Side-chain substitutions in a nanobody against an Sm domain-containing protein

The target was an Sm domain-containing protein from the yeast family Debaryomycetaceae: MTGLSPESLISAQMHVTITDCRNFDGILTAIDPFGNLLLSETYEISKDKFDDSKVHQRKIGLVSIPRSTIKSIKVDKRTHERIFKS

The starting binder was a nanobody (VHH): QVQLVESGGSLVQPGGSLRLSCAASGRTSSILTVGWFRQAPGKEREFVAAIVLILDITNYADSAKGRFTLSRDNTKNTVYLQMNSLKPDDTAVYYCAASHFLDNELPPDDYDYWGQGTQVTVSS

Predicted complex (target, then binder):
């Protein structure tokens, strides 16, 4: 399967969902030896309390996401094409 | 140009365990996500679990959490699904799938390659 290292993902825009279902969208800046993700320019994404079709973005800035809290992770198609151009 | 072959499906009693394997061959270097799906007779195919390979980050369906564990062997191009505490509801054909995208929440339609499936039957 892929031989790419985790370092190949540095600078990727990522969408991360954690175990309490909070969502973060930010730039992967570092991965520590335990696999925790450091995201910069990070926004928390949440749904509007009164209108399920609306979302809110709250700027968090720099955030460290413990690996054990990650439920899911993705890189959107546009970002994927920029980074993994194959 | 990627082939996936599942193995390890069997008949087991409730409470038993099985380990499924998904062996990949061909041009596997661009595969970033491997997922497991299952389909019971008369039901739609449902997500079981997926792993993002670069980071080894796993996502499990609620029905699988605490009972199923994804792992992989980098040297054999193989992903494993360890299934414990099996229940009759787990009876299904299990499929592995692979994607070029880094996304462990992909819907079935976005996976690029599929195996032929392996039957798991849980009955007394």
């Amino acid at each position: 399967m892929t031989g790419l290292s985790p370092e190949s993902l540095i600078s990727a825009q990522m969408h991360v969902t954690i175990t309490d279902c909070r969502n973060f969208d930010g730039i992967l800046t570092a991965i520590d030896p335990f696999g925790n993700l450091l995201l910069s320019e990070t926004y928390e994404i949440s749904k509007d309390k009164f209108d399920d079709s609306k979302v809110h973005q709250r700027k968090i800035g720099l955030v460290s996401i413990p690996r054990s809290t990650i439920k899911s992770i993705k890189v959107d198609k546009r970002t994927h094409e920029r980074i993994f151009k194959s | 140009q990627v082939q996936l072959v599942e193995s390890g499906g069997s008949l087991v009693q409730p409470g038993g365990s099985l380990r499924l394997s998904c062996a990949a061959s061909g041009r596997t270097s661009s595969i970033l996500t491997v997922g497991w799906f299952r389909q019971a007779p008369g039901k739609e195919r449902e997500f079981v679990a997926a792993i993002v390979l670069i980071l080894d980050i796993t996502n499990y369906a609620d029905s699988a959490k605490g009972r199923f564990t994804l792992s992989r062997d980098n040297t054999k191009n193989t992903v494993y699904l360890q299934m414990n505490s099996l229940k009759p509801d787990d009876t299904a054909v299990y499929y592995c799938a692979a994607s070029h995208f880094l996304d462990n929440e992909l819907p079935p339609d976005d996976y690029d390659y599929w195996g032929q499936g392996t039957q798991v039957t849980v009955s007394s």

The site on the target included the N-terminal residues M1 to L9, strand residues K71 to V75 with neighbouring I70, and helical residues R67, H80 and F84. All three of the binder's CDR loops contacted it. Residues are numbered sequentially along each chain, without an antibody numbering scheme. All structures and binding effects here are model predictions, not experimental findings. Each mutant was made from the baseline, the best design so far, and compared with it.

1. I57F, in CDR2, was predicted to weaken binding greatly. The isoleucine had packed against target I70 and I73, and phenylalanine kept both while reaching K71. However, binder V52 lost target I73, and binder L102 lost target K74. The ring may have been too bulky to sit here without disturbing other contacts along the strand.

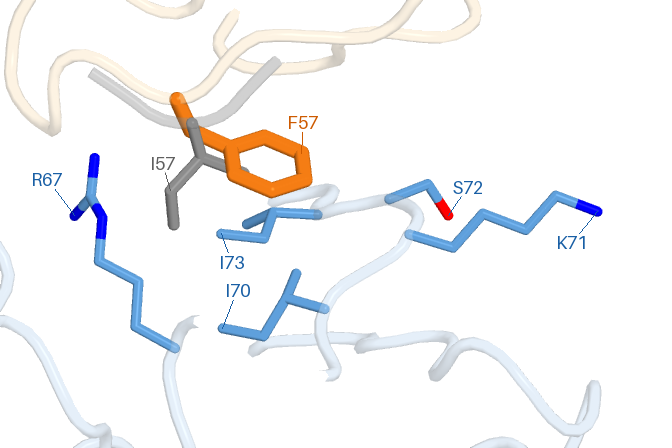
I57F near target I70, K71 and I73, with the old side chain gray, the new one orange and target residues blue. Here and below, any dashes link polar atoms that lie close in one sampled model; some don't hold up in repeat predictions, and the text doesn't count them.

2. L55I, in CDR2, ranked lower than the baseline. The backbone hydrogen bond to target R67 survived, but the side chain exchanged target L9 for L37, and contacts around the target's N-terminus rearranged. Leucine and isoleucine are equally large and similarly hydrophobic, so shape probably mattered: isoleucine branches closer to the backbone.

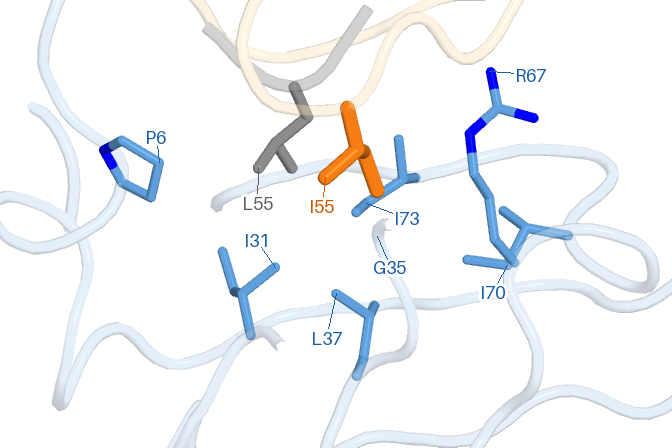
L55I with target P6, L37 and R67.

3. With N104T, in CDR3, predicted binding was much weaker. Asparagine had rested against target S72 and bonded to the backbone of target I73 through both its own backbone and its side chain. Threonine kept the packing and the backbone pairing but lost the side-chain bond, suggesting that the amide's reach and geometry were important.

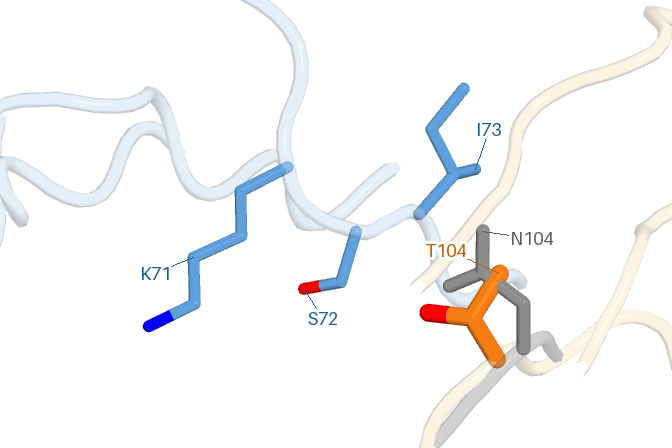
N104T beside target K71, S72 and I73.

4. L53K, in CDR2, was predicted to weaken binding. Leucine had packed on target M1, whereas lysine found no lasting contact, and binder V79 also lost M1. A flexible, charged side chain was probably a poor replacement for a hydrophobic surface against the methionine.

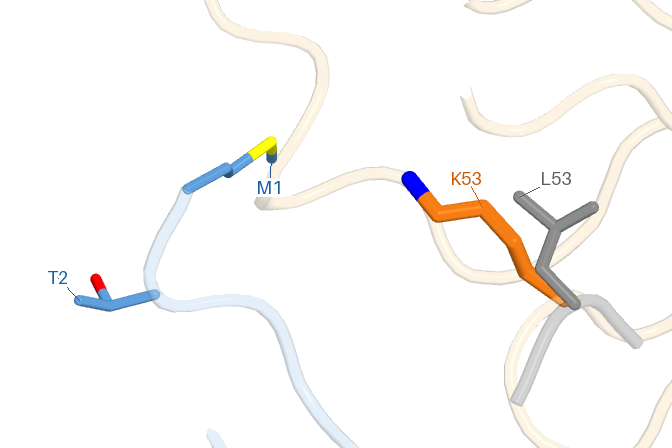
L53K with target M1 and T2.

5. D56Y, in CDR2, ranked lower. Both residues bonded to target R67 through the backbone, and no contact was lost, so the contacts did not explain the result. Aspartate's negative charge may have been useful near the arginine, although no salt bridge was seen.

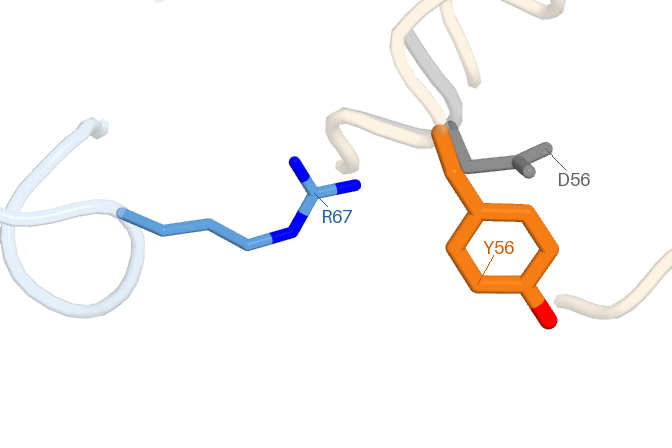
D56Y beside target R67.

6. For I31S, in CDR1, predicted binding was far weaker. The isoleucine had only grazed target T2, and serine made no persistent contact. Elsewhere, binder S29 lost its backbone hydrogen bond to target T2, and binder L102 shifted from target K74 toward F84. So large an effect from so marginal a contact suggested that isoleucine helped hold the loop in shape.

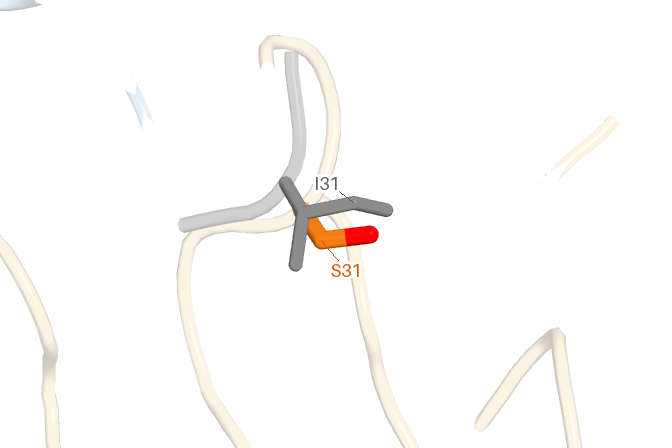
Close-up of I31S, with no target residue near enough to be drawn.

7. T58V, in CDR2, ranked higher and became the baseline. Threonine had lain at the edge of the interface near target K71, and valine brushed both I70 and K71. The adjacent binder residue, N59, gained a hydrogen bond to target K71. Replacing a hydroxyl with a methyl group preserves the branched shape, and it may have helped indirectly by settling this stretch against the target.

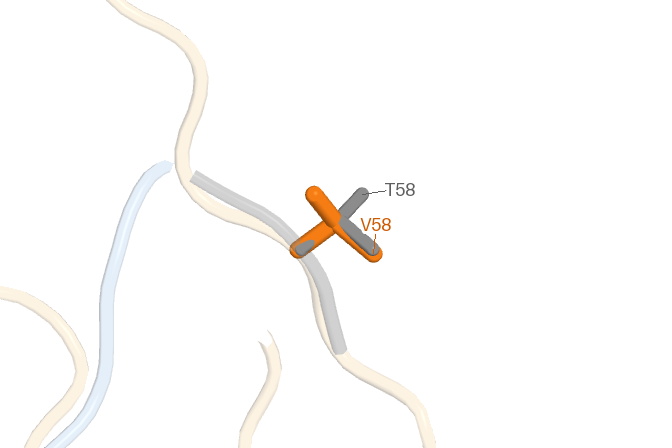
Close-up of T58V, with no target residue within drawing range.

8. L53G, in CDR2, was predicted to weaken binding. Removing the side chain removed its packing on target M1. Binder T28 also lost its hydrogen bond to the M1 backbone, and binder I54 lost target F84. Glycine and lysine have little in common, so their shared outcome pointed to the missing leucine contact.

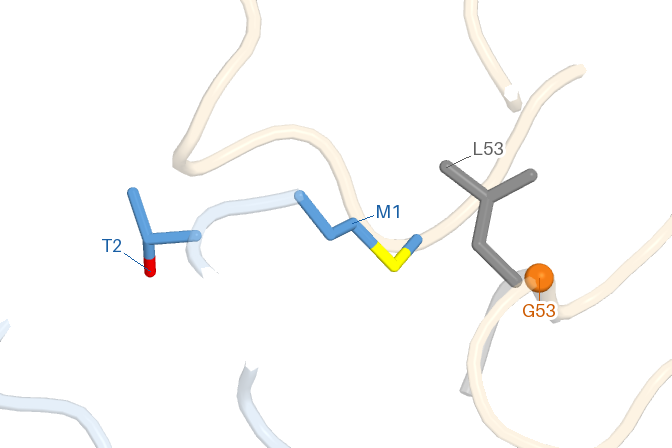
L53G with target M1 and T2.

9. N104F, in CDR3, ranked far lower. The mutant could not be placed on the target with confidence, so its contacts could not be compared. Phenylalanine is bulky and has no group able to replace asparagine's side-chain hydrogen bond to the backbone of target I73.

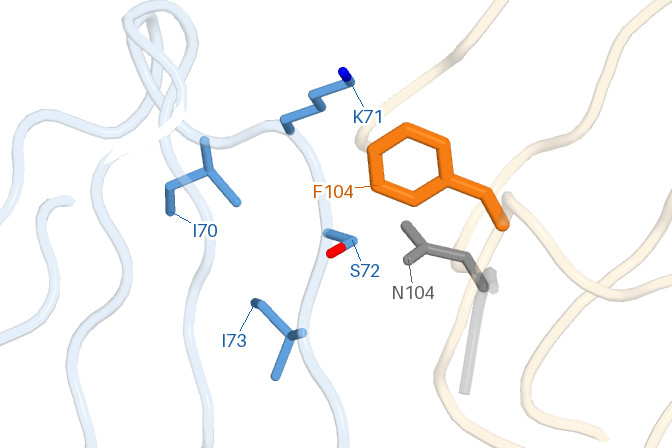
N104F near target I70, K71, S72 and I73.

10. With I54Q, in CDR2, predicted binding was weaker. Isoleucine had sat among target L4, P6, L9 and F84, and glutamine retained only L4 and L9. The hydrogen bonds from CDR1 to target M1 and T2 gave way to others from the framework. A polar amide probably suited this hydrophobic cluster poorly.

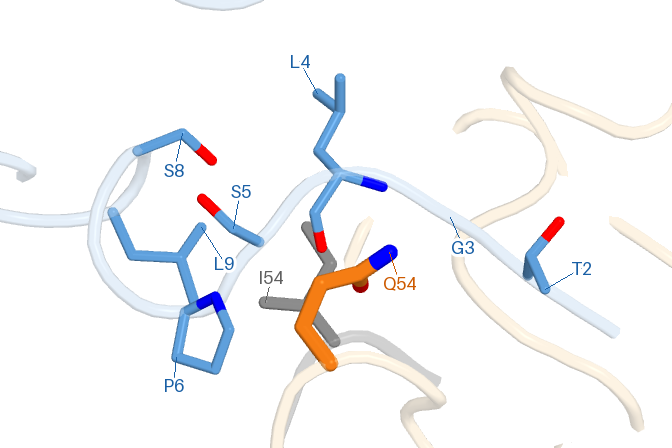
I54Q with target T2, L4, P6 and L9.

11. N104V, in CDR3, was predicted to weaken binding sharply. Again, no reliable bound arrangement emerged. Valine is small, so excess bulk could not account for every loss at this position. Threonine, phenylalanine and valine all lack asparagine's amide, which strengthened the inference that its bond to the target I73 backbone mattered.

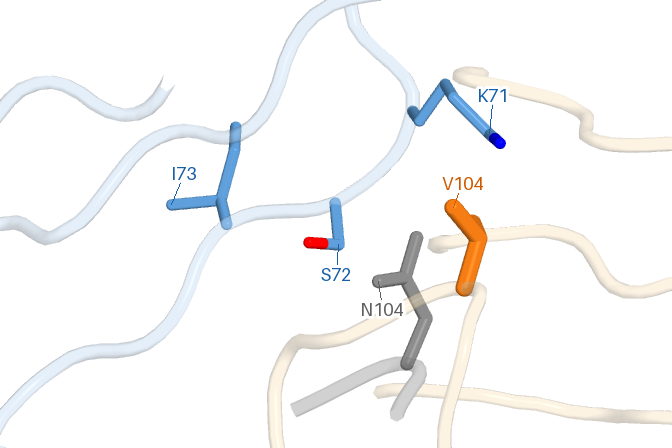
N104V beside target K71, S72 and I73.

12. L32N, in CDR1, ranked lower. Leucine had spanned target T2 and F84, whereas asparagine touched only F84. Hydrogen bonds from binder S29 to target T2 and from binder N59 to target K71 also disappeared. The similar size of the two residues suggested that this position needed hydrophobic character as well as volume.

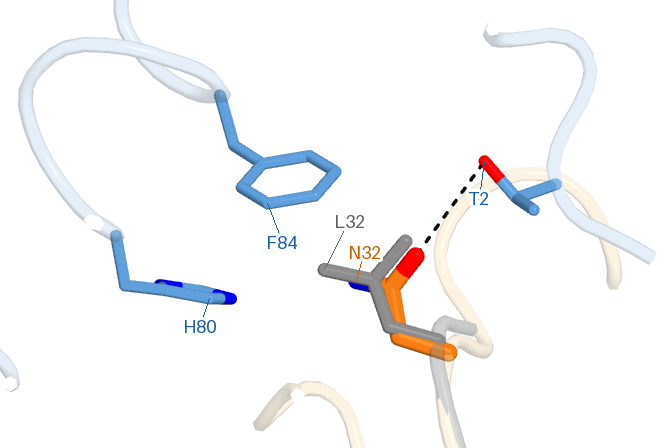
L32N with target T2, H80 and F84.

13. For D103N, in CDR3, predicted binding was much weaker. Both side chains packed on target K74, but the mutant lost distant hydrogen bonds to target M1, T2 and K71. The substitution removes a negative charge with little change in shape. Attraction to the lysine was therefore a plausible reason to prefer aspartate, even without a modelled salt bridge.

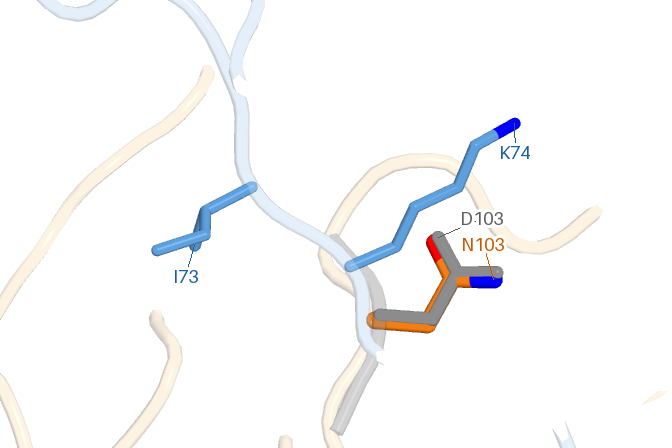
D103N beside target I73 and K74.

14. L102W, in CDR3, was predicted to strengthen binding and was carried forward with T58V. In the baseline, leucine had packed on target L9, K74 and V75. Tryptophan kept these and the backbone pairing with V75, and extended to target M14, I73 and F84. Its broad ring apparently filled a hydrophobic hollow more completely, outweighing the loss of CDR1 hydrogen bonds to target T2.

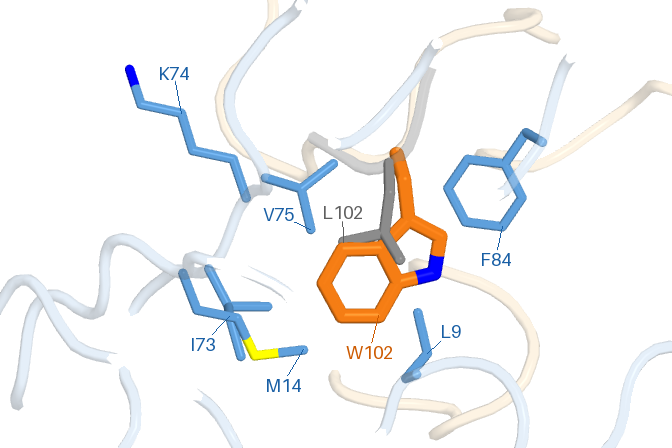
L102W among target L9, M14, I73, K74, V75 and F84.

15. I57W, in CDR2, ranked far lower. Isoleucine had packed on target I70 and I73, but the mutant yielded no dependable model of the complex. Together with I57F, this suggested that the position had little room for an aromatic ring, although it faced hydrophobic residues.

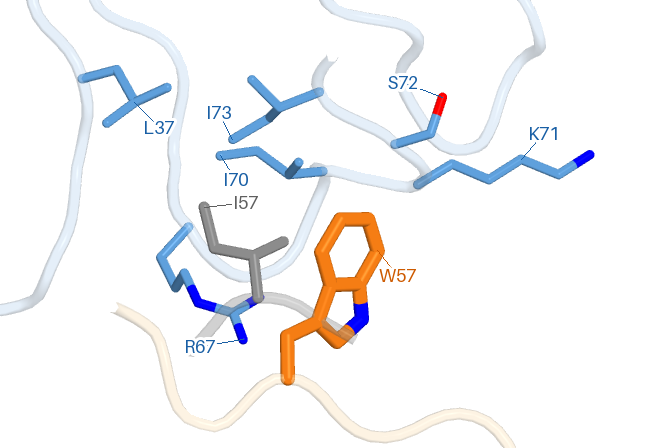
I57W near target L37, R67, I70 and I73.

16. With F101I, in CDR3, predicted binding was stronger, and the substitution joined the baseline. Phenylalanine had packed on target H80, which isoleucine only skimmed. The backbone hydrogen bond to H80 passed from binder H100 to W102, which lost its pairing with target V75, while binder Y60 gained a backbone bond to target K71. The smaller residue may have let CDR3 settle differently, though these exchanges did not clearly explain the gain.

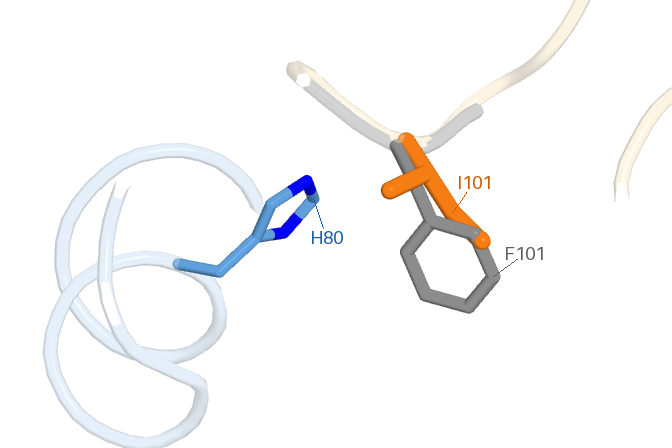
F101I beside target H80.

17. L55F, in CDR2, was predicted to weaken binding. Phenylalanine kept leucine's contacts with target P6, L9 and R67 and added target M14, L28, I31, L37 and I73. Yet backbone hydrogen bonds from binder Y60 to target K71 and from binder N104 to target I73 were lost. The ring may have gained its packing by nudging the binder off the strand. As with L55I, leucine's shape seemed the better fit.

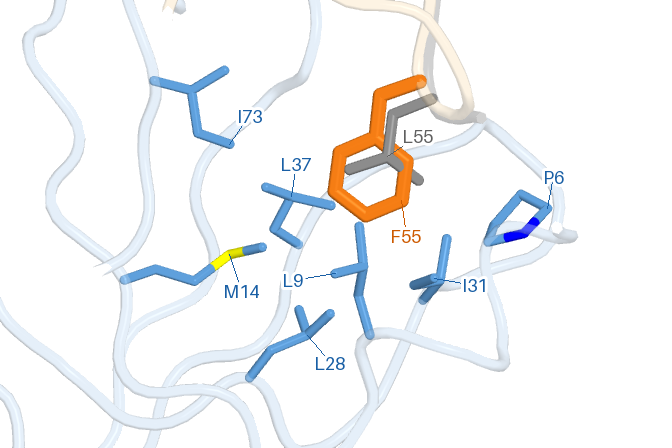
L55F among target P6, L9, M14, L28, I31, L37 and I73.

The best design overall was T58V/F101I/L102W. It ranked far higher than the starting nanobody, and its interface was predicted with confidence.

Its sequence was: QVQLVESGGSLVQPGGSLRLSCAASGRTSSILTVGWFRQAPGKEREFVAAIVLILDIVNYADSAKGRFTLSRDNTKNTVYLQMNSLKPDDTAVYYCAASHIWDNELPPDDYDYWGQGTQVTVSS

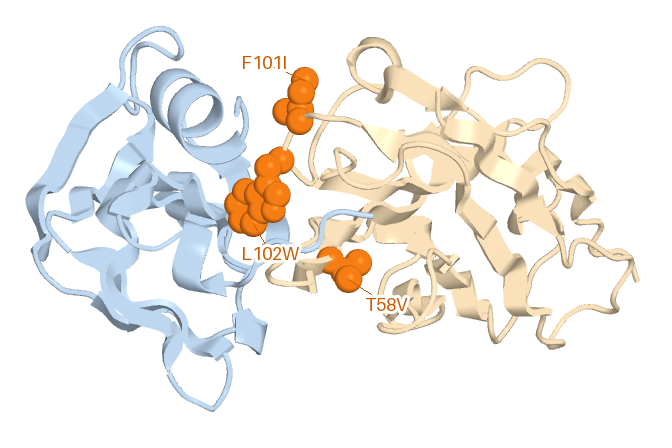
The final complex, with the target pale blue, the binder pale orange and side chains that differ from the start shown as orange spheres.

The predictions favored a binder that combined closely fitted hydrophobic packing with hydrogen bonds along the target's K71 to V75 strand. Tryptophan at binder position 102 suited the hollow lined by target L9, M14, I73, V75 and F84. Elsewhere, aliphatic side chains were preferred: binder L32, L53 and I54 against the target's N-terminal segment, L55 against target P6 and L9, and I57 against target I70 and I73. Binder I31, V58 and I101 were also favored, perhaps for their effects on loop shape.

Among the polar positions, the predictions favored asparagine at 104, bonded to the target I73 backbone, and aspartate at 103 and 56, near target K74 and R67 respectively. They disfavored replacing these residues, putting aromatic rings at 55 or 57, changing the branching at 55, and placing polar residues or glycine where the binder covered the target's N-terminus. Added packing was not enough in itself, and it appeared to help only where the binder could keep its hold on the strand.